# Interface edits in a nanobody against a thermonuclease family protein

The target is a thermonuclease family protein from the Brucella/Ochrobactrum group, and the sequence shown may be one domain of it. The site consists mainly of strands and their neighboring loops.

Target sequence: MRETPSSSSFYAPSDAKTVTKPAKPSGSIAGRASVIDADTIEIHGQRIRIWGIDAPEGAQTCKDASGSEYRCGQIGSMKFASYLDEAQPIICAQRDVDRYSRIVASCVNTIGQDLATWLVRNGHALDWPMYSKGAYSRAQSEAKNRKAGIWQGTFVEPWEWRKLRKGAM

Starting nanobody (VHH): EVQLVESGGGLVQPGGSLTLSCAASGFTISSYLLAWYRQAPGKKRELVAYITDEGDTYYMKSVKGRFTISRDNAKNSVYLQMNSLRAEDTAVYYCAAKGGGVPGFYWGQGTLVTVSS

Modelled complex:
């Protein structure tokens, strides 16, 4: 693990403290997962940020093929939750811990499918090359060619959307 | 040169027992989640059991109470004790290891377990 993960740039909601163990770098976290949003899950009370991708924020809208607005962050999260519900438990291998005690990890579902790859291939998240070094670029090209998810129309990248929302003055 | 090598498969009668072993080389298992998967003919590969680096375990419903996963970090190995075997346990069993380096699992080559009269 040579590069600095993106954990320091993430804005995490305030979490209740874990009951038994402090968050620390470790090899694995596994169990039944719930979706917080399309790049964040929770297992046993521990927030897990999925490594190398970035998903539209919950408040973010995109434009569909007809140019109509829709809540693409919320839709992506709902599709992700449905996908996970069919394939529990989820198995994550830790890469880092951010300053809010959120694990940054790569994760697979119960049949060994990579969650980040599925999210990007279905157009619910983007490859984030600054952190991933292009690890999901093929999945993203597939999503774009199929006009999957957010690729059905136009959108602002989530990292740019957050920047615009902060009102850079 | 990461390798996972399973052994201990074979033919056994219903109600019998087998112990599967998986030896890892090219990496140290101490920080890895280790898992056993199985694939019966014509079926999708399915998770049988896992054990985390801190020793927490999971078992699929149909094997809970009959199978026990364990790890021995000093021997760089993971085991699956299979008791009270049934015909539906017939499958190729795969050892798998999940670390944080790249997406997916490291996978073994598989060992065949046949439960038959």
């Amino acid at each position: 693990m040579r590069e600095t993960p993106s954990s320091s740039s993430f804005y995490a909601p305030s979490d209740a403290k874990t009951v038994t163990k402090p968050a620390k770098p470790s090899g694995s976290i596994a169990g039944r997962a719930s979706v917080i949003d399309a790049d964040t899950i929770e297992i046993h009370g521990q927030r897990i940020r999925i490594w190398g991708i970035d998903a539209p924020e919950g408040a973010q809208t995109c434009k569909d093929a007809s140019g109509s607005e829709y809540r693409c962050g919320q839709i992506g999260s709902m599709k992700f939750a449905s996908y996970l519900d069919e394939a529990q438990p989820i198995i994550c291998a830790q890469r880092d811990v951010d300053r809010y005690s959120r694990i940054v990890a790569s994760c697979v579902n119960t049949i060994g499918q990579d969650l980040a790859t599925w999210l990007v291939r279905n157009g619910h998240a983007l490859d984030w090359p600054m952190y991933s070094k292009g690890a999901y670029s093929r999945a993203q090209s597939e999503a774009k060619n199929r006009k999957a998810g957010i690729w059905q129309g136009t959108f602002v990248e989530p990292w740019e959307w957050r920047k615009l929302r902060k009102g850079a003055m | 040169e990461v390798q996972l090598v399973e052994s201990g498969g074979g033919l056994v009668q219903p109600g019998g027992s087998l112990t599967l072993s998986c030896a890892a080389s090219g990496f140290t298992i101490s920080s890895y989640l280790l898992a056993w998967y199985r694939q019966a003919p014509g079926k999708k590969r399915e998770l049988v059991a896992y054990i985390t680096d801190e020793g927490d375990t999971y078992y699929m419903k149909s094997v809970k109470g009959r199978f026990t996963i364990s790890r021995d970090n000093a021997k760089n190995s993971v085991y699956l004790q299979m008791n009270s075997l049934r015909a539906e346990d017939t499958a190729v069993y795969y050892c798998a290891a999940k670390g944080g380096g790249v997406p997916g699992f490291y996978w073994g080559q598989g060992t065949l377990v046949t439960v038959s009269s």

All structures and outcomes here are computed from predicted interfaces, and none is measured. Residues are numbered sequentially along each chain, not by an antibody scheme. Each step edits the template, meaning the best design so far, and is compared with it.

At the start, the nanobody engages the target through its framework and its three variable loops (CDRs). Binder Leu33, Tyr50 and Lys98 lie against target Ile91, while binder Leu47, Tyr50 and Tyr58 gather around target Pro89.

Step 1. V102R, in CDR3, is computed to be unfavorable. Valine only grazes target Arg95 and Ser106, and the arginine variant cannot be placed reliably. A long, positive side chain may be poorly suited to a position near Arg95.

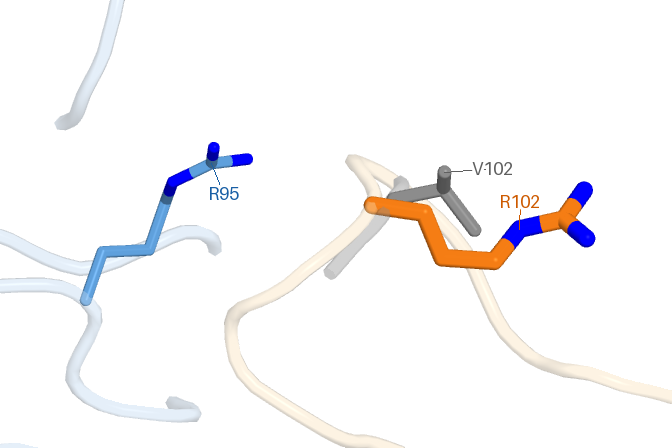
V102R beside target Arg95, with the old side chain in gray, the new one in orange and the target in blue. These views use one predicted model apiece and draw its polar contacts as dashes; the discussion ignores those that don't recur across predictions.

Step 2. Y58I, in CDR2, is predicted to destabilize the complex greatly. Tyrosine rests on target Pro89, whereas isoleucine yields no dependable binding geometry. Aromatic rings stack well on proline, and a branched aliphatic side chain probably cannot replace that flat surface.

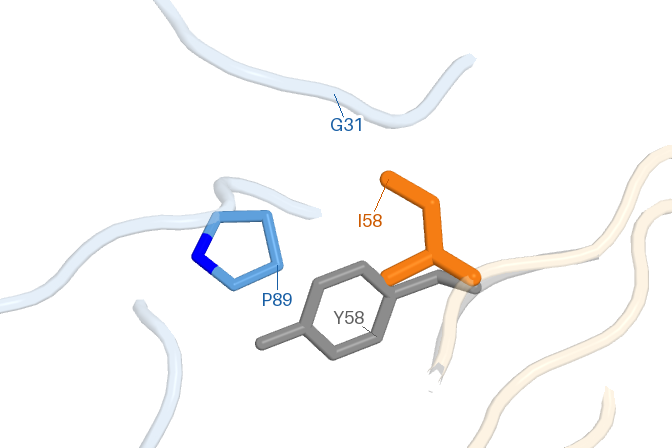
Y58I laid onto the template's pose, with target Gly31 and Pro89.

Step 3. E54D in CDR2 with G100P in CDR3 is inferior by the score. In the template, Glu54 forms a salt bridge with target Lys24, and the Gly100 backbone hydrogen-bonds to target Arg95. A shorter acid or a stiffer backbone could disturb these contacts, but the variant's placement is too uncertain to tell.

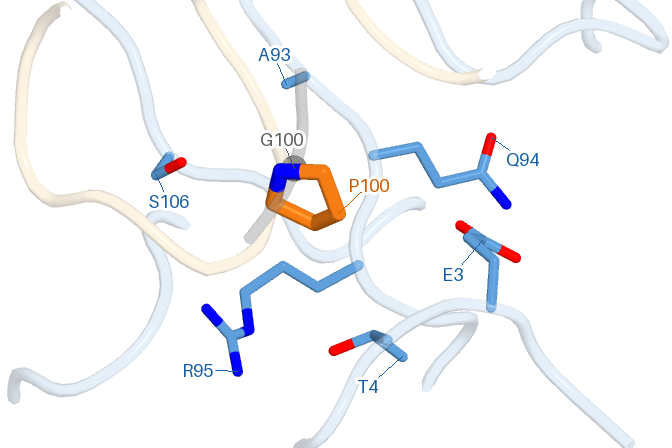
G100P with target Ala93, Gln94, Arg95 and Ser106.

Step 4. S31L, in CDR1, is computed to be about neutral and is not kept. Serine brushes target Gly27 and Ser28, and leucine meets Ser26 and Gly27 just as lightly. Elsewhere, binder Tyr37 moves its hydrogen bond from the backbone of target Thr110 to that of Asn109. Binder Arg45 gains a bond to the target Ile111 backbone, while binder Asp53 loses its bond to the target Ser28 backbone, changes that may offset each other.

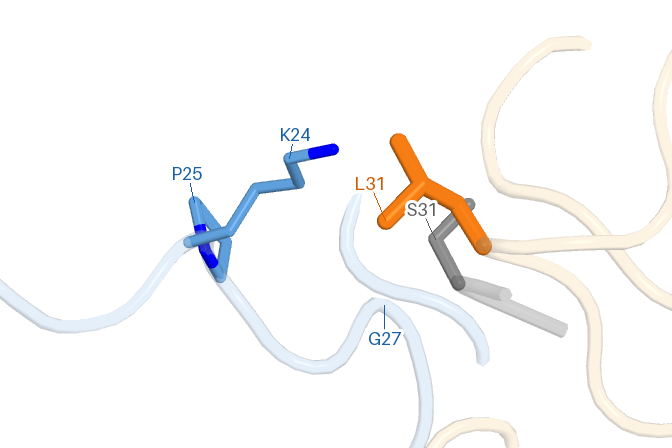
S31L with target Lys24, Pro25 and Gly27.

Step 5. Y58V with the CDR3 edit P103N is computed to be strongly unfavorable. The edits remove the ring lying on target Pro89 and the proline lying against target Asp114 and Tyr136, and no reliable arrangement emerges. Step 2 suggests that losing the tyrosine could be enough, although the edits are not separated here.

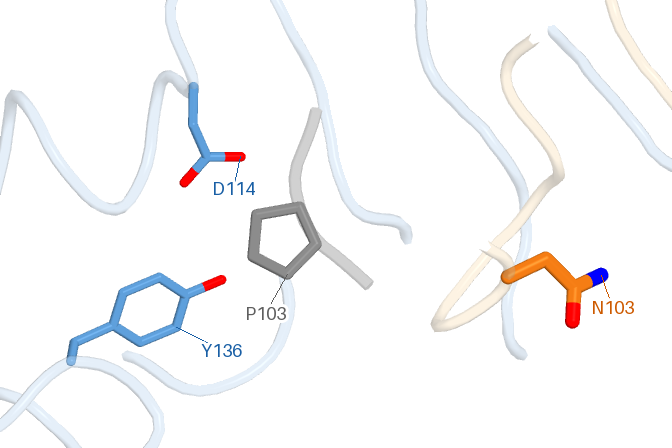
P103N laid onto the template's pose, with target Asp114 and Tyr136.

Step 6. E54D with the CDR3 edit K98D is far inferior by the score. Binder Lys98 runs along target Ile91, Ala93 and Ser106, and hydrogen-bonds to that serine. The variant has no trustworthy pose, plausibly because a short, charged aspartate fits poorly on this largely nonpolar patch.

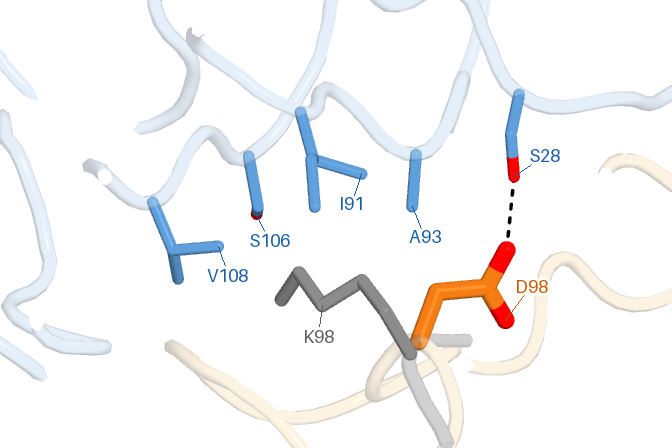
K98D with target Ile91, Ala93, Ser106 and Val108.

Step 7. G99V and G100Y together are predicted to destabilize the complex severely. Binder Gly99 skims target Ala93 and Ser106, next to the backbone bond from Gly100 to target Arg95. The variant's contacts cannot be assigned with confidence, but bulky replacements for both glycines may crowd CDR3 or restrict its turn.

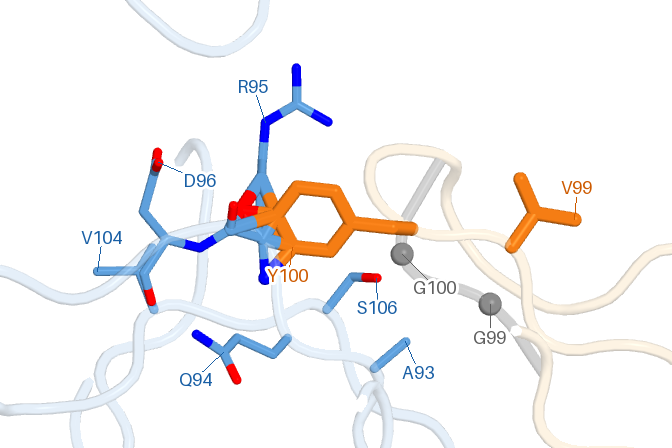
G99V and G100Y with target Ala93, Gln94, Arg95 and Ser106.

Step 8. Y58M with P103K is computed to be highly unfavorable. The template's packing on target Pro89, Asp114 and Tyr136 gives way to an uncertain pose. Like isoleucine and valine, methionine lacks an aromatic face for Pro89, though the new lysine may also contribute.

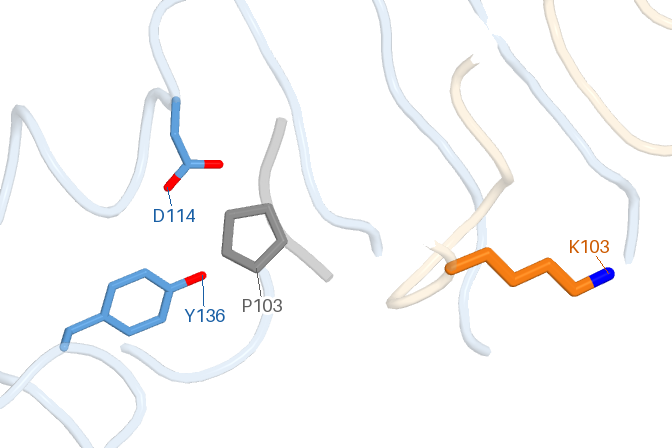
P103K laid onto the template's pose, with target Asp114 and Tyr136.

Step 9. E54D with G100A is roughly equivalent by the score, so the starting design remains the template. The nanobody adopts a different pose, in which Asp54 pairs with target Arg71 in place of Lys24. Binder Ala100 lacks the bond to target Arg95 and has no consistent partner. Similar outcomes can thus conceal different interfaces.

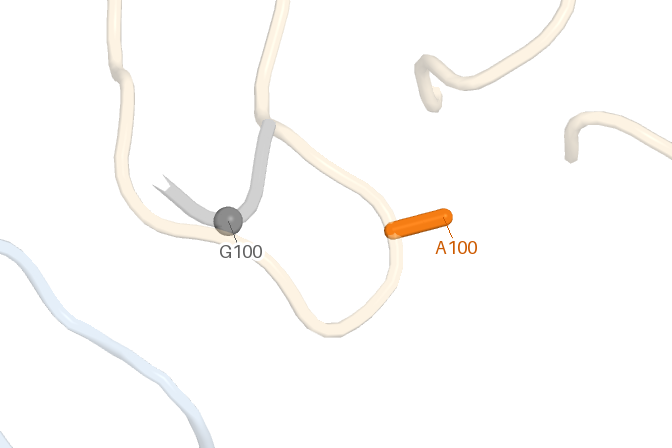
G100A, with the earlier binder laid onto the new pose.

Step 10. E54D with K98F is predicted to stabilize the complex greatly, and both edits enter the template. Binder Phe98 lies on target Ile91 and Val108, giving up lysine's bond to Ser106, while binder Asp54 loses the salt bridge and makes no lasting contact. An aromatic ring on this hydrophobic strand surface is the likely benefit, although K98F is not tested alone. The pose also shifts: binder Leu47 gains a main-chain hydrogen bond with target Thr110, binder Tyr37 switches its bond to the target Asn109 backbone, and binder Asp53 loses its bonds to target Ser28.

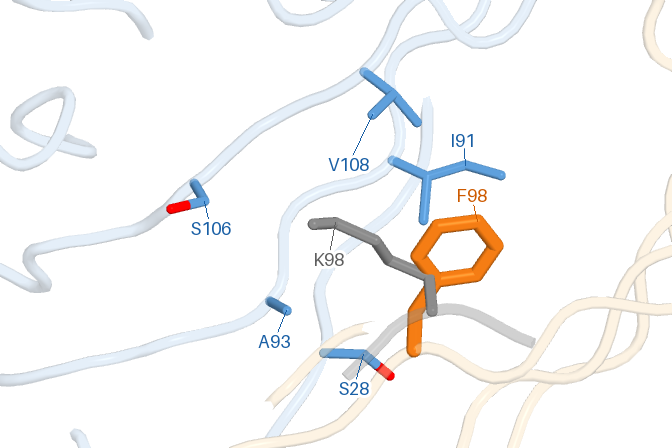
K98F with target Ile91, Ala93, Ser106 and Val108.

Step 11. F27Y in CDR1 with F98Y is far inferior by the score. Binder Phe27 has no regular target contact, Phe98 covers target Ile91 and Val108, and the variant cannot be positioned with confidence. Burying a hydroxyl on that patch may be costly, but an effect of Tyr27 on CDR1 cannot be excluded.

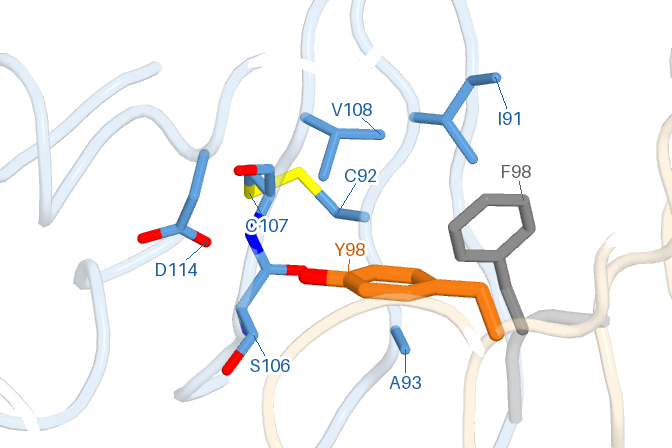
F98Y with target Ile91, Ala93, Ser106 and Val108.

Step 12. S31T with the CDR3 edit F105G is computed to be favorable, and both edits are carried forward. Threonine, like serine, only grazes target Gly27. Glycine gives up the packing that Phe105 makes in the template on target Ala93, Ser106 and Val108. Meanwhile, hydrogen bonds appear from binder Arg45 to the target Ile111 backbone and from the binder Gly101 backbone to target Arg95. Removing a ring from the surface beside Phe98 may let CDR3 settle, though neither edit is isolated.

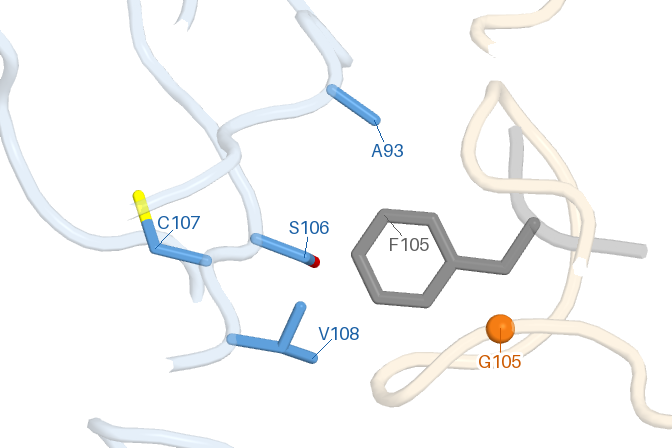
F105G with target Ala93, Ser106, Cys107 and Val108.

Step 13. Y50W in CDR2 with P103S is predicted to destabilize the complex substantially. Tryptophan keeps contact with target Ala30 but trades Ile91 for Pro89. Binder Pro103 rests on target Trp51 in this template, whereas serine makes only glancing contacts nearby. The pose shifts, and binder Met60 replaces Tyr58 on target Pro89, so the cost may come from lost packing at several positions.

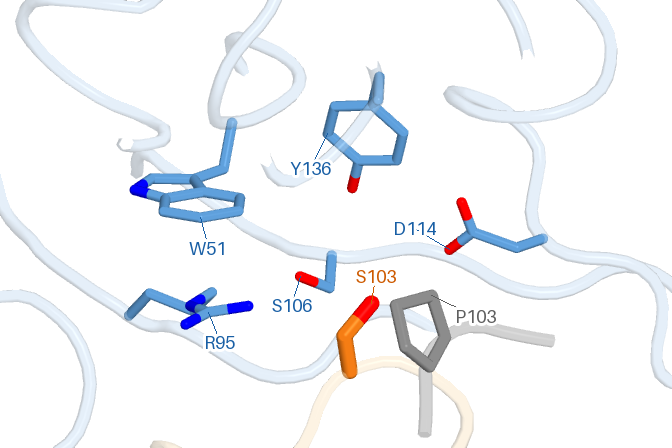
P103S with target Trp51, Arg95, Ser106, Asp114 and Tyr136.

Step 14. G100P alone is predicted to leave stability about unchanged and is not adopted. Glycine lightly touches target Arg95, and proline adds only a slight contact with Gln94. This template tolerates proline here, so the result of step 3 may reflect the earlier sequence context or the accompanying edit.

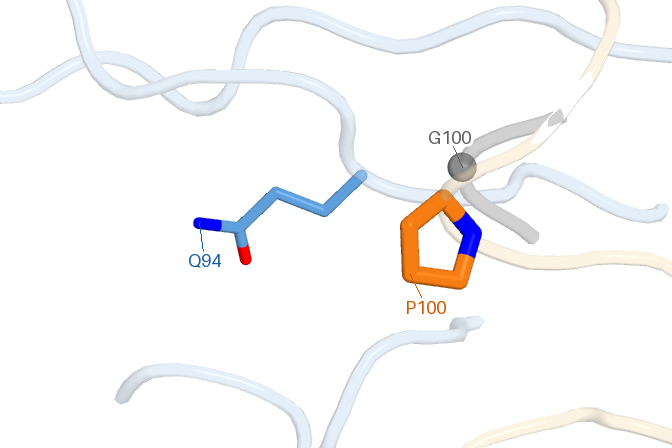
G100P with target Gln94.

Step 15. D53Y in CDR2 with F98M is computed to be strongly unfavorable. Tyrosine lies against target Ser26 and Gly27, which aspartate only brushes, and methionine retains phenylalanine's partners, target Ile91 and Val108. These contacts do not explain the loss, and either edit could be responsible.

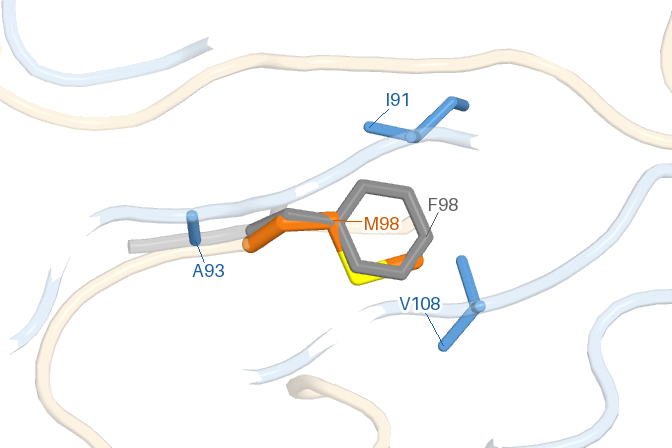
F98M with target Ile91, Ala93 and Val108.

Step 16. L33D in CDR1 with F98Y is far inferior by the score. Binder Leu33 sits against target Ser28 and shares target Ile91 with Phe98. No dependable pose remains, probably because the edits bring a charge and a hydroxyl to a hydrophobic contact.

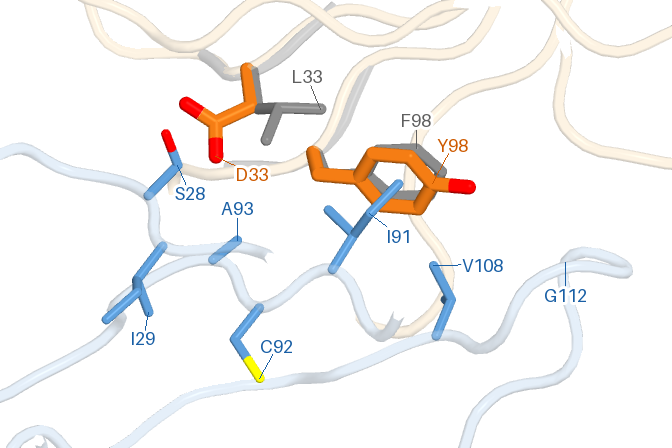
L33D and F98Y laid onto the template's pose, with target Ser28, Ile91 and Val108.

Step 17. T31R with P103R is computed to be about neutral, and the template stands. Binder Arg103 exchanges proline's contact with target Trp51 for packing on Ser106 and Tyr136, and binder Gly101 gains a main-chain bond with target Gln94. Binder Arg31, however, approaches the like-charged target Lys24, which may cancel any gain.

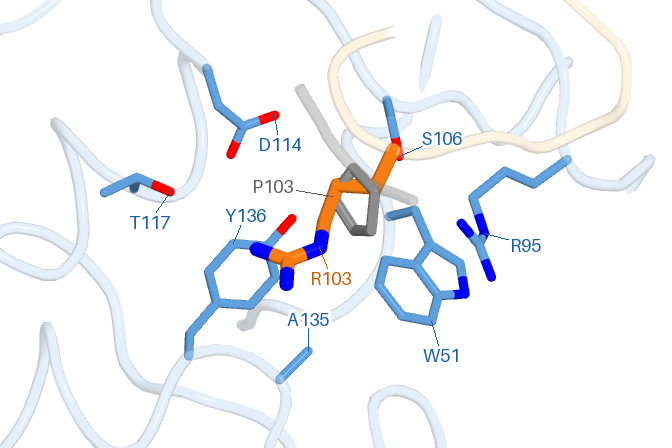
P103R with target Trp51, Ser106, Asp114 and Tyr136.

Step 18. D53E is superior by the score and joins the template. Aspartate only skims target Ser26 through Ser28, whereas glutamate lies against Gly27 and hydrogen-bonds to the backbone and side chain of Ser28. Its extra methylene appears to supply the reach needed to restore the bonding lost in step 10. Binder Met60 also gains contact with target Pro89.

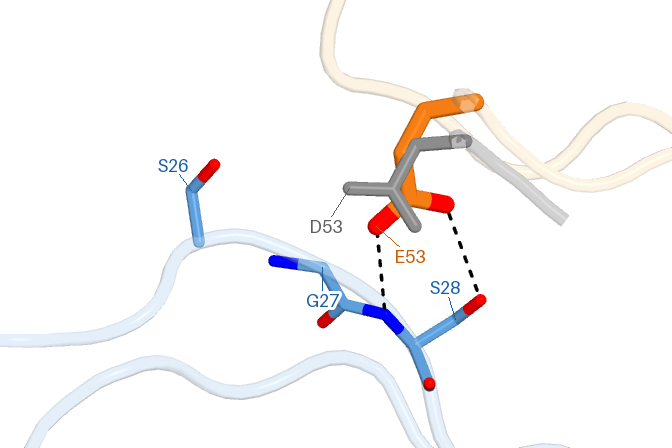
D53E with target Ser26, Gly27 and Ser28.

The best design overall is that of step 18, carrying S31T, D53E, E54D, K98F and F105G. It is far superior to the start by the score, and its interface is predicted with confidence.

Final nanobody: EVQLVESGGGLVQPGGSLTLSCAASGFTISTYLLAWYRQAPGKKRELVAYITEDGDTYYMKSVKGRFTISRDNAKNSVYLQMNSLRAEDTAVYYCAAFGGGVPGGYWGQGTLVTVSS

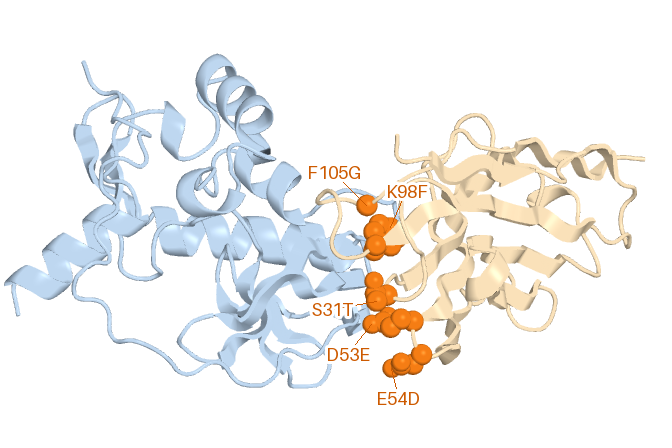
The final complex, with the target in pale blue, the binder in pale orange and the side chains that differ from the start as orange spheres.

The predictions favor a binder that covers the target's nonpolar strand surface, with Leu33, Leu47, Tyr50 and Phe98 on target Ile91, and Phe98 also on target Val108. They favor an aromatic ring at binder position 58 against target Pro89, and an acid at position 53 long enough to reach target Ser28. Around this core, framework Tyr37, Arg45 and Leu47 hydrogen-bond to the backbone of target Asn109 through Ile111. In CDR3, the backbones of Gly101 and Gly104 bond to target Arg95 and Asp114, and Pro103 rests on target Trp51. With Phe98 present, neither a large side chain at binder position 105 nor a salt bridge from position 54 appears necessary, and position 31 tolerates varied residues.

The predictions most directly disfavor isoleucine in place of binder Tyr58 and arginine at position 102, both tested alone on the starting design. Paired edits suggest, less firmly, avoiding acids at binder positions 33 and 98, tyrosine or methionine at 98, tryptophan at 50, and bulky residues at 99 and 100 together.